Biochemist: Here is the target, a response regulator from Calditrichota: MAKILIVEDEGAQRMLYEAEIADMGHQVILAKDGVEAVDLVRKQKPELVILDLMMPRMHGLEALKKVLGMNPNMPVIIHTAYSHYKDDFMSWAAEEYIVKSSDLGELKNAIKRVLAGRAKSAGGRGRR

And here is the starting design, an 81-residue minibinder: HMSPAERRRDEAERARVRNMVRQLFYLYSQGEGLEELKAEALRFRAAVADNPEVYRMVTQLLAQIDKAIVEVRRRKREQGQ

Where do they meet?

Structural biologist: All the structures and binding effects we discuss are predicted, not measured. The target offers a hydrophobic patch of L68, F89, M90, W92 and A93, bordered by K65, G69, E95 and a loop containing P72 and M74. The binder lays helix 1 across it, while helix 3 contacts target F89 and W92. Each round is compared with the incumbent, the best design so far.

Biochemist: We begin with F to I at binder position 25.

Structural biologist: F25, in helix 1, rests against target K65, L68, F89, M90 and A93. Predicted affinity is lower with isoleucine. It misses F89 and A93, probably because it is too short to span the patch.

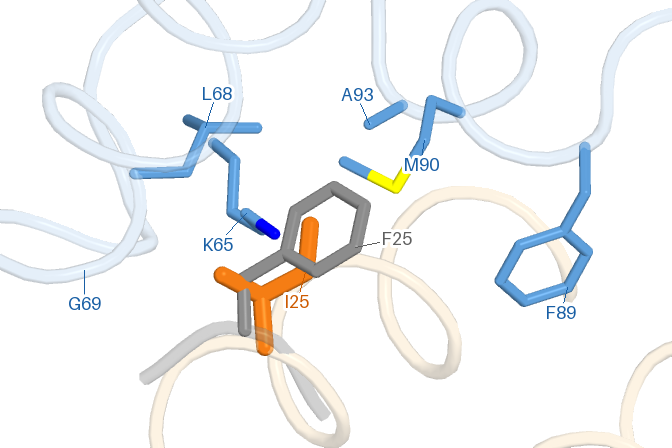
F to I at position 25, old side chain gray and new orange, with target residues including L68 and F89 in blue. Each close-up shows one of several predicted models, with close polar atoms joined by dashes; the text follows the consensus of the predictions, so the two can differ.

Biochemist: What about V to K at position 17 with R to F at position 22?

Structural biologist: In helix 1, V17 touches target W92. R22 contacts target L68, hydrogen-bonds to the backbone of P72, M74 and A93, and forms a salt bridge with E95. Computed binding goes down sharply, and no reliable pose emerges. Phenylalanine cannot replace those polar interactions, though either mutation could be responsible.

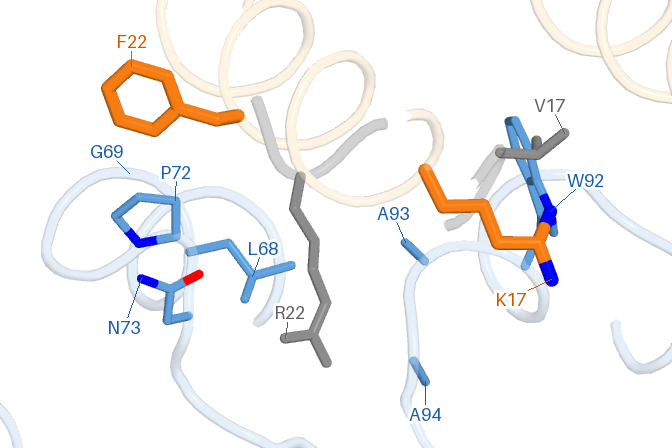
V to K at position 17 and R to F at position 22, near target W92 and P72.

Biochemist: And V to A at position 21?

Structural biologist: V21, in helix 1, nestles against target F89, W92 and A93. The mutation is predicted to be strongly deleterious. The binder's placement becomes uncertain; alanine presumably leaves a hole in the middle of the interface.

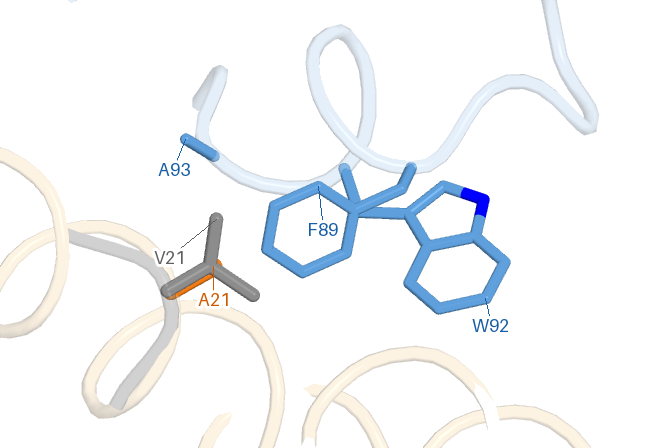
V to A at position 21, beside target F89, W92 and A93.

Biochemist: Next come R to K at position 22 and Y to W at position 26.

Structural biologist: R22 links the target's loop and E95, while Y26, a turn along, touches target P72. Predicted affinity is about the same, so the incumbent stays. K22 keeps the salt bridge without the backbone hydrogen bonds, and W26 covers target G69, M70 and P72. The broader ring may offset the lost bonds.

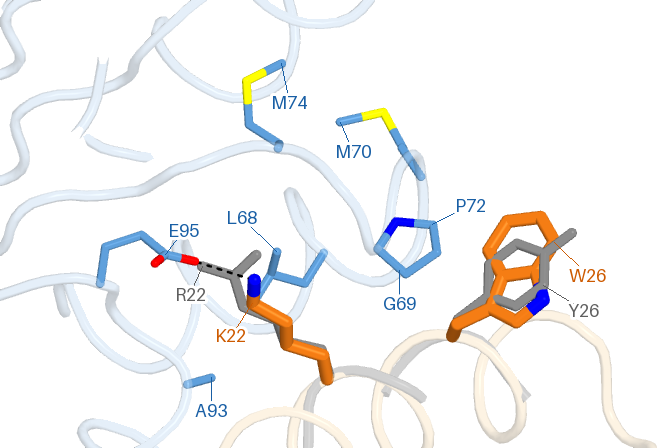
R to K at position 22 and Y to W at position 26, near target M70, P72 and E95.

Biochemist: How does Y to E at position 28 fare?

Structural biologist: Y28, in helix 1, leans on target K65. Computed binding goes up, making this the incumbent. E28 forms a salt bridge with that lysine, suggesting that an opposite charge suits it better than a ring.

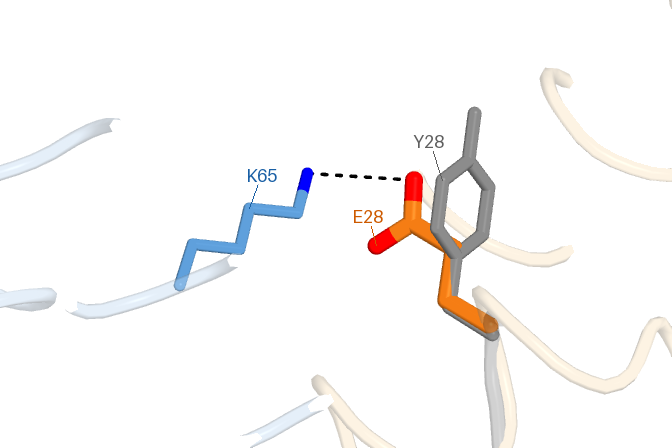
Y to E at position 28, beside target K65.

Biochemist: And M to L at position 57?

Structural biologist: M57, in helix 3, lies against target W92. Predicted affinity is much lower. L57 still touches W92, but binder V17 and V21 no longer do, so leucine's shape may disturb the packing around that ring.

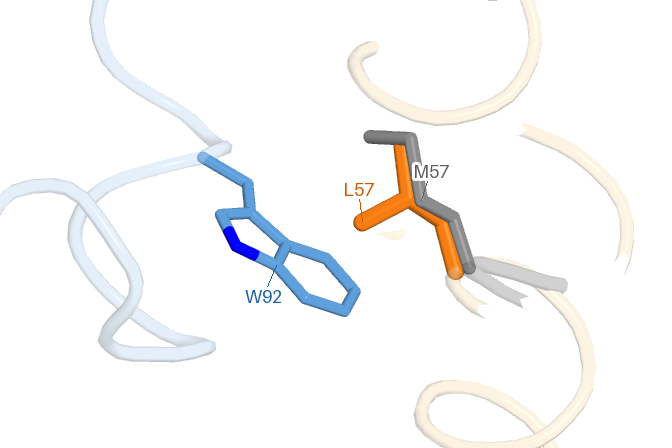
M to L at position 57, beside target W92.

Biochemist: What of R to Y at position 22 with Q to Y at position 60?

Structural biologist: R22 pairs with target E95; Q60, in helix 3, touches target F89 and W92. The combination is predicted to be highly deleterious. There is no trustworthy pose to inspect, but losing the positive charge plausibly contributes.

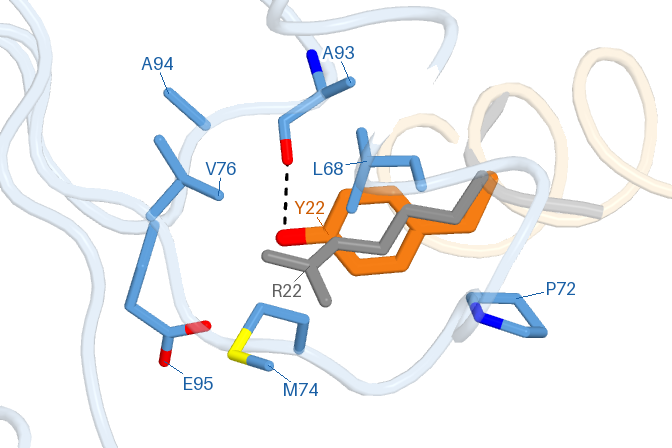
R to Y at position 22, near target P72, M74 and E95.

Biochemist: Then F to Y at position 25 with E to W at position 28?

Structural biologist: F25 sits on the hydrophobic patch, and E28 pairs with target K65. Computed binding goes down steeply. Y25 misses target F89 and A93, while W28 only grazes K65. The lost salt bridge and an awkwardly placed hydroxyl may both matter.

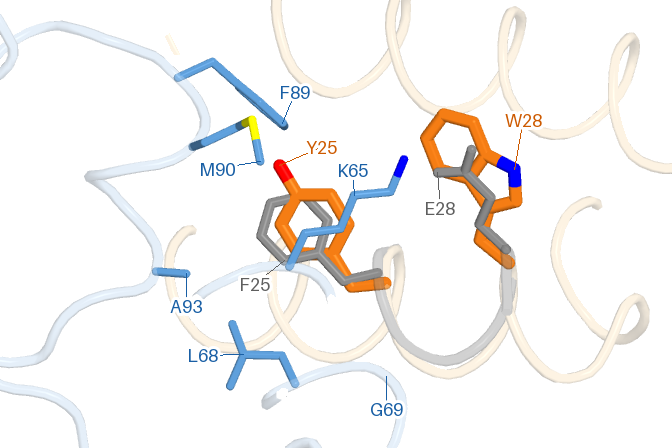
F to Y at position 25 and E to W at position 28, near target K65 and M90.

Biochemist: Take R to N at position 22 with Y to T at position 26.

Structural biologist: Both original residues contact target P72. Predicted affinity is far lower, with no dependable model of the complex. These shorter, uncharged side chains probably cannot reach across the target's loop and E95.

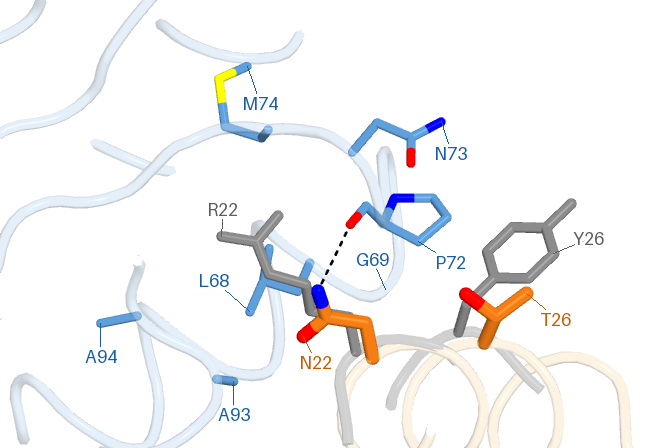
R to N at position 22 and Y to T at position 26, near target P72 and M74.

Biochemist: What about V to T at position 21 with E to L at position 40?

Structural biologist: V21 touches target F89, W92 and A93; E40, in helix 2, makes no consistent contact. Computed binding goes down. T21 retains only F89, and L40 stays off the interface. A hydroxyl in hydrophobic surroundings is the likelier cause, though it is not isolated.

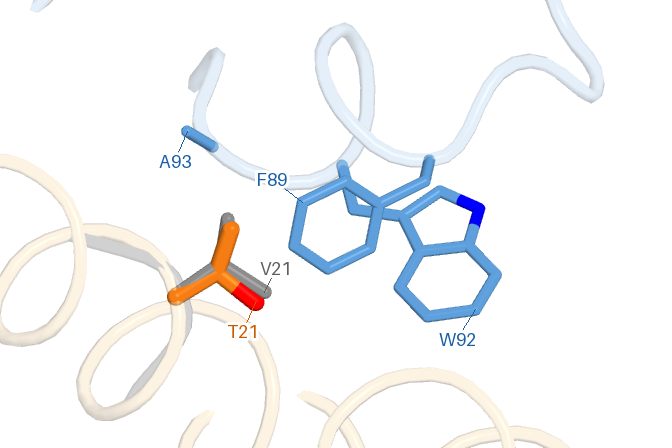
V to T at position 21, beside target F89, W92 and A93.

Biochemist: And R to P at position 22 with E to P at position 28?

Structural biologist: The originals form salt bridges with target E95 and K65, respectively. This round is predicted to be severely deleterious. Both bridges vanish, as does binder R18's bridge to E95, although P22 still touches the target's loop. Prolines probably also distort helix 1.

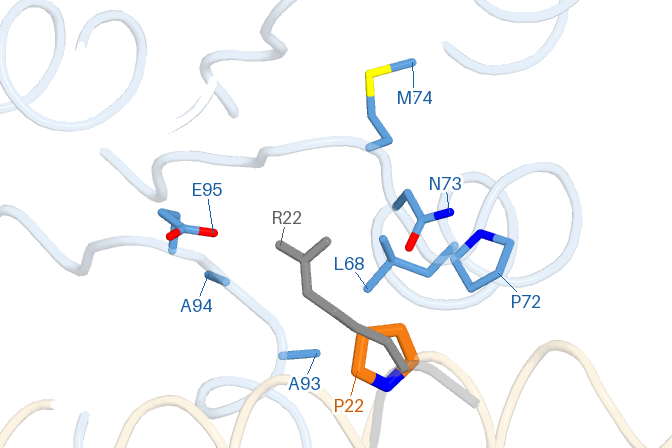
R to P at position 22, near target L68, P72 and E95.

Biochemist: Now R to E at position 18 with M to F at position 57.

Structural biologist: R18, in helix 1, touches target A93 and pairs with E95; M57 contacts target W92. Predicted affinity is lower. Both new residues touch W92, but the salt bridge is gone. Repulsion from E95 may contribute, as may phenylalanine's bulk.

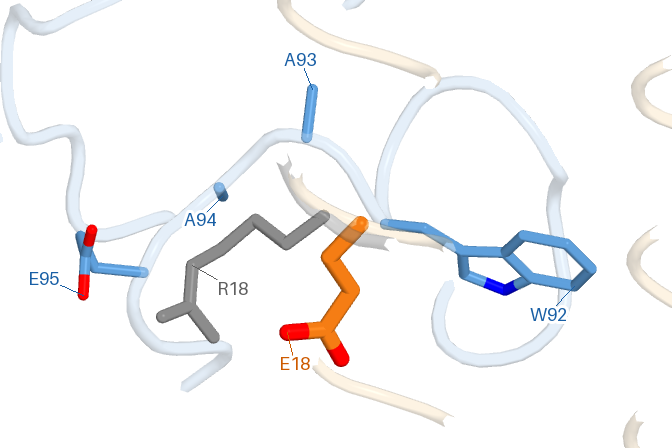
R to E at position 18, near target W92 and E95.

Biochemist: How about F to N at position 25 with Q to D at position 60?

Structural biologist: Both originals help cover target F89. Computed binding goes down greatly. N25 touches target M90 and hydrogen-bonds to the K65 backbone, while D60 keeps only target W92. Small polar residues seem to leave the patch poorly covered.

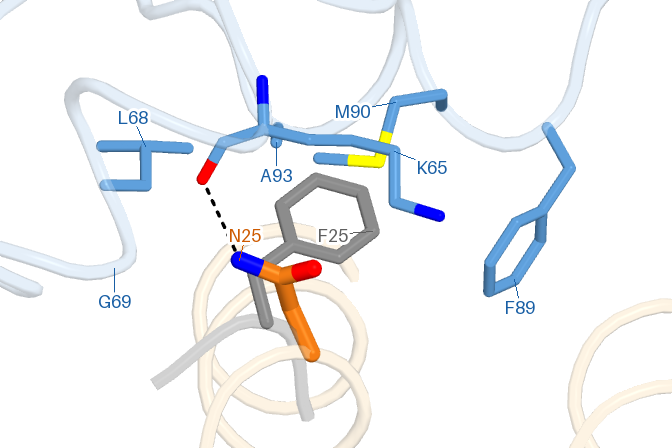
F to N at position 25, near target K65, F89 and M90.

Biochemist: And V to L at position 21 with S to F at position 29?

Structural biologist: V21 sits on the patch; S29, in helix 1, hydrogen-bonds to the backbone of target G69. Predicted affinity is much lower. F29 touches G69 without that bond. L21 adds target M90, but binder L24 and F25 lose target F89, and binder R18 loses its salt bridge. The extra bulk may displace its neighbours.

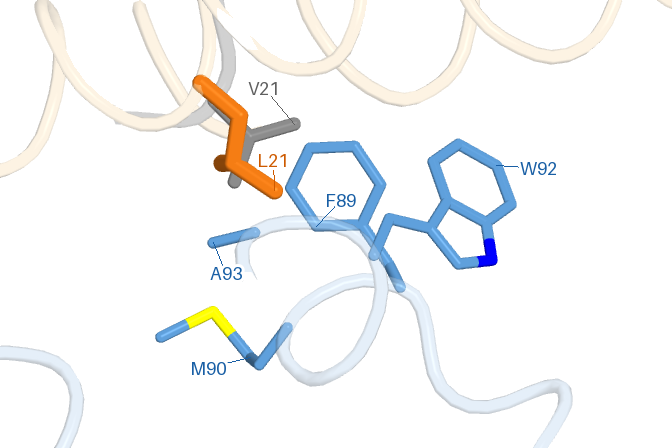
V to L at position 21, beside target F89, M90 and W92.

Biochemist: What of R to H at position 22 with F to M at position 25?

Structural biologist: R22 engages the target's loop and E95, and F25 the patch. Together the mutations are predicted to be strongly deleterious. No convincing pose remains, perhaps because polar and hydrophobic anchors weaken at once.

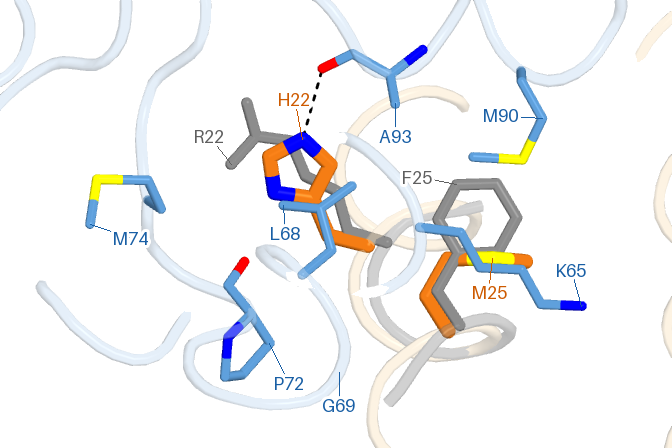
R to H at position 22 and F to M at position 25, near target L68, P72 and M90.

Biochemist: Then L to E at position 42 with M to I at position 57?

Structural biologist: L42, in helix 2, has no stable target contact; M57 touches target W92. Predicted affinity is higher, and both mutations join the incumbent. I57 reaches target F89 as well as W92. Binder R14, R18 and E53 gain W92, although V21 loses it and F25 loses F89. Isoleucine's branching may fit better than leucine's, but E42, still off the interface, could also contribute.

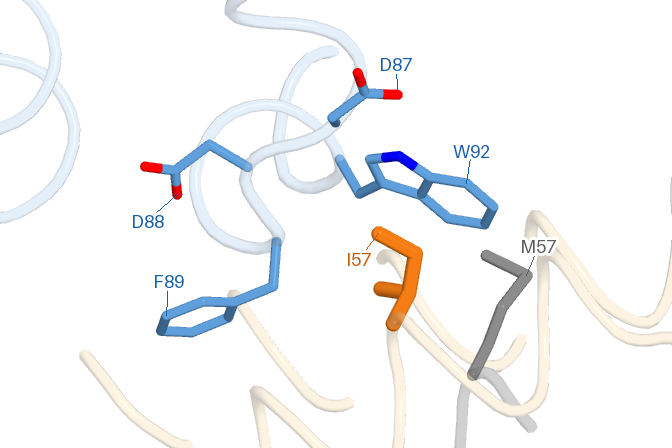
M to I at position 57, beside target F89 and W92.

Biochemist: Next, V to I at position 17 with F to W at position 25.

Structural biologist: V17 touches target W92; F25 now contacts target K65, L68 and M90. Computed binding goes down sharply. I17 adds target F89, and W25 adds target L64 and A93, but binder R22 loses its hold on target L68 and M74. Crowding may outweigh the added contacts.

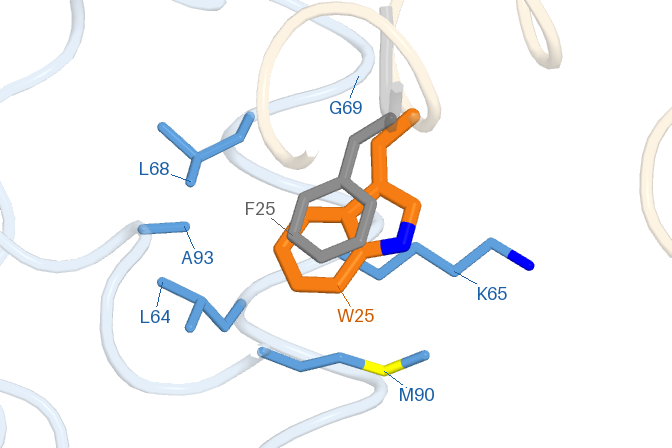
F to W at position 25, near target L64, L68 and M90.

Biochemist: And S to E at position 29 with Q to G at position 64?

Structural biologist: S29 hydrogen-bonds to target G69; binder Q64, in helix 3, touches target F89. The pair is predicted to be beneficial and is kept. E29 rests on G69 without the bond, G64 only brushes F89, and target D87 gains contact with binder I57 while losing a hydrogen bond from binder R56. These contacts do not readily explain the gain.

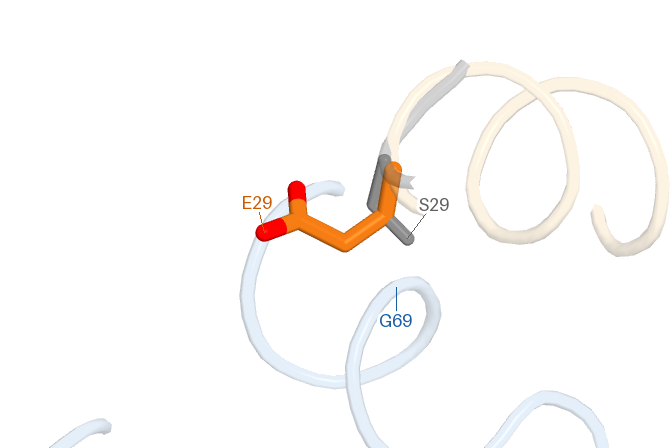
S to E at position 29, beside target G69.

Biochemist: Which design is best overall?

Structural biologist: The one carrying E28, E29, E42, I57 and G64, whose predicted affinity is far higher than the starting design's: HMSPAERRRDEAERARVRNMVRQLFYLEEQGEGLEELKAEAERFRAAVADNPEVYRIVTQLLAGIDKAIVEVRRRKREQGQ

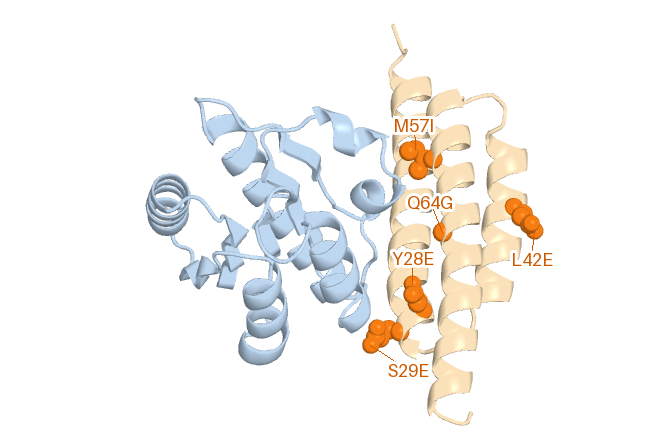
The final complex, target pale blue and binder pale orange, with side chains that differ from the start as orange spheres.

Biochemist: So what does this target want from a binder?

Structural biologist: The final interface is confidently modelled, and the predictions favor snug hydrophobic packing at its centre. That means binder V21 and F25 on the patch, V17 on target W92, L24 and L61 on target F89, and I57 touching both rings.

Around the rim, they favor complementary charges: positive residues at binder positions 18 and 22 for target E95, and glutamate at 28 for target K65. Arginine at 22 also bonds to the target's backbone, though lysine is tolerated alongside W26. The gains with E42 and I57, and with E29 and G64, are known only as pairs.

The predictions disfavor alanine at 21, isoleucine at 25 and leucine at 57. Judging from combined mutations, they also argue against polar or larger residues at 21 and 25, an uncharged residue at 22, and prolines in helix 1.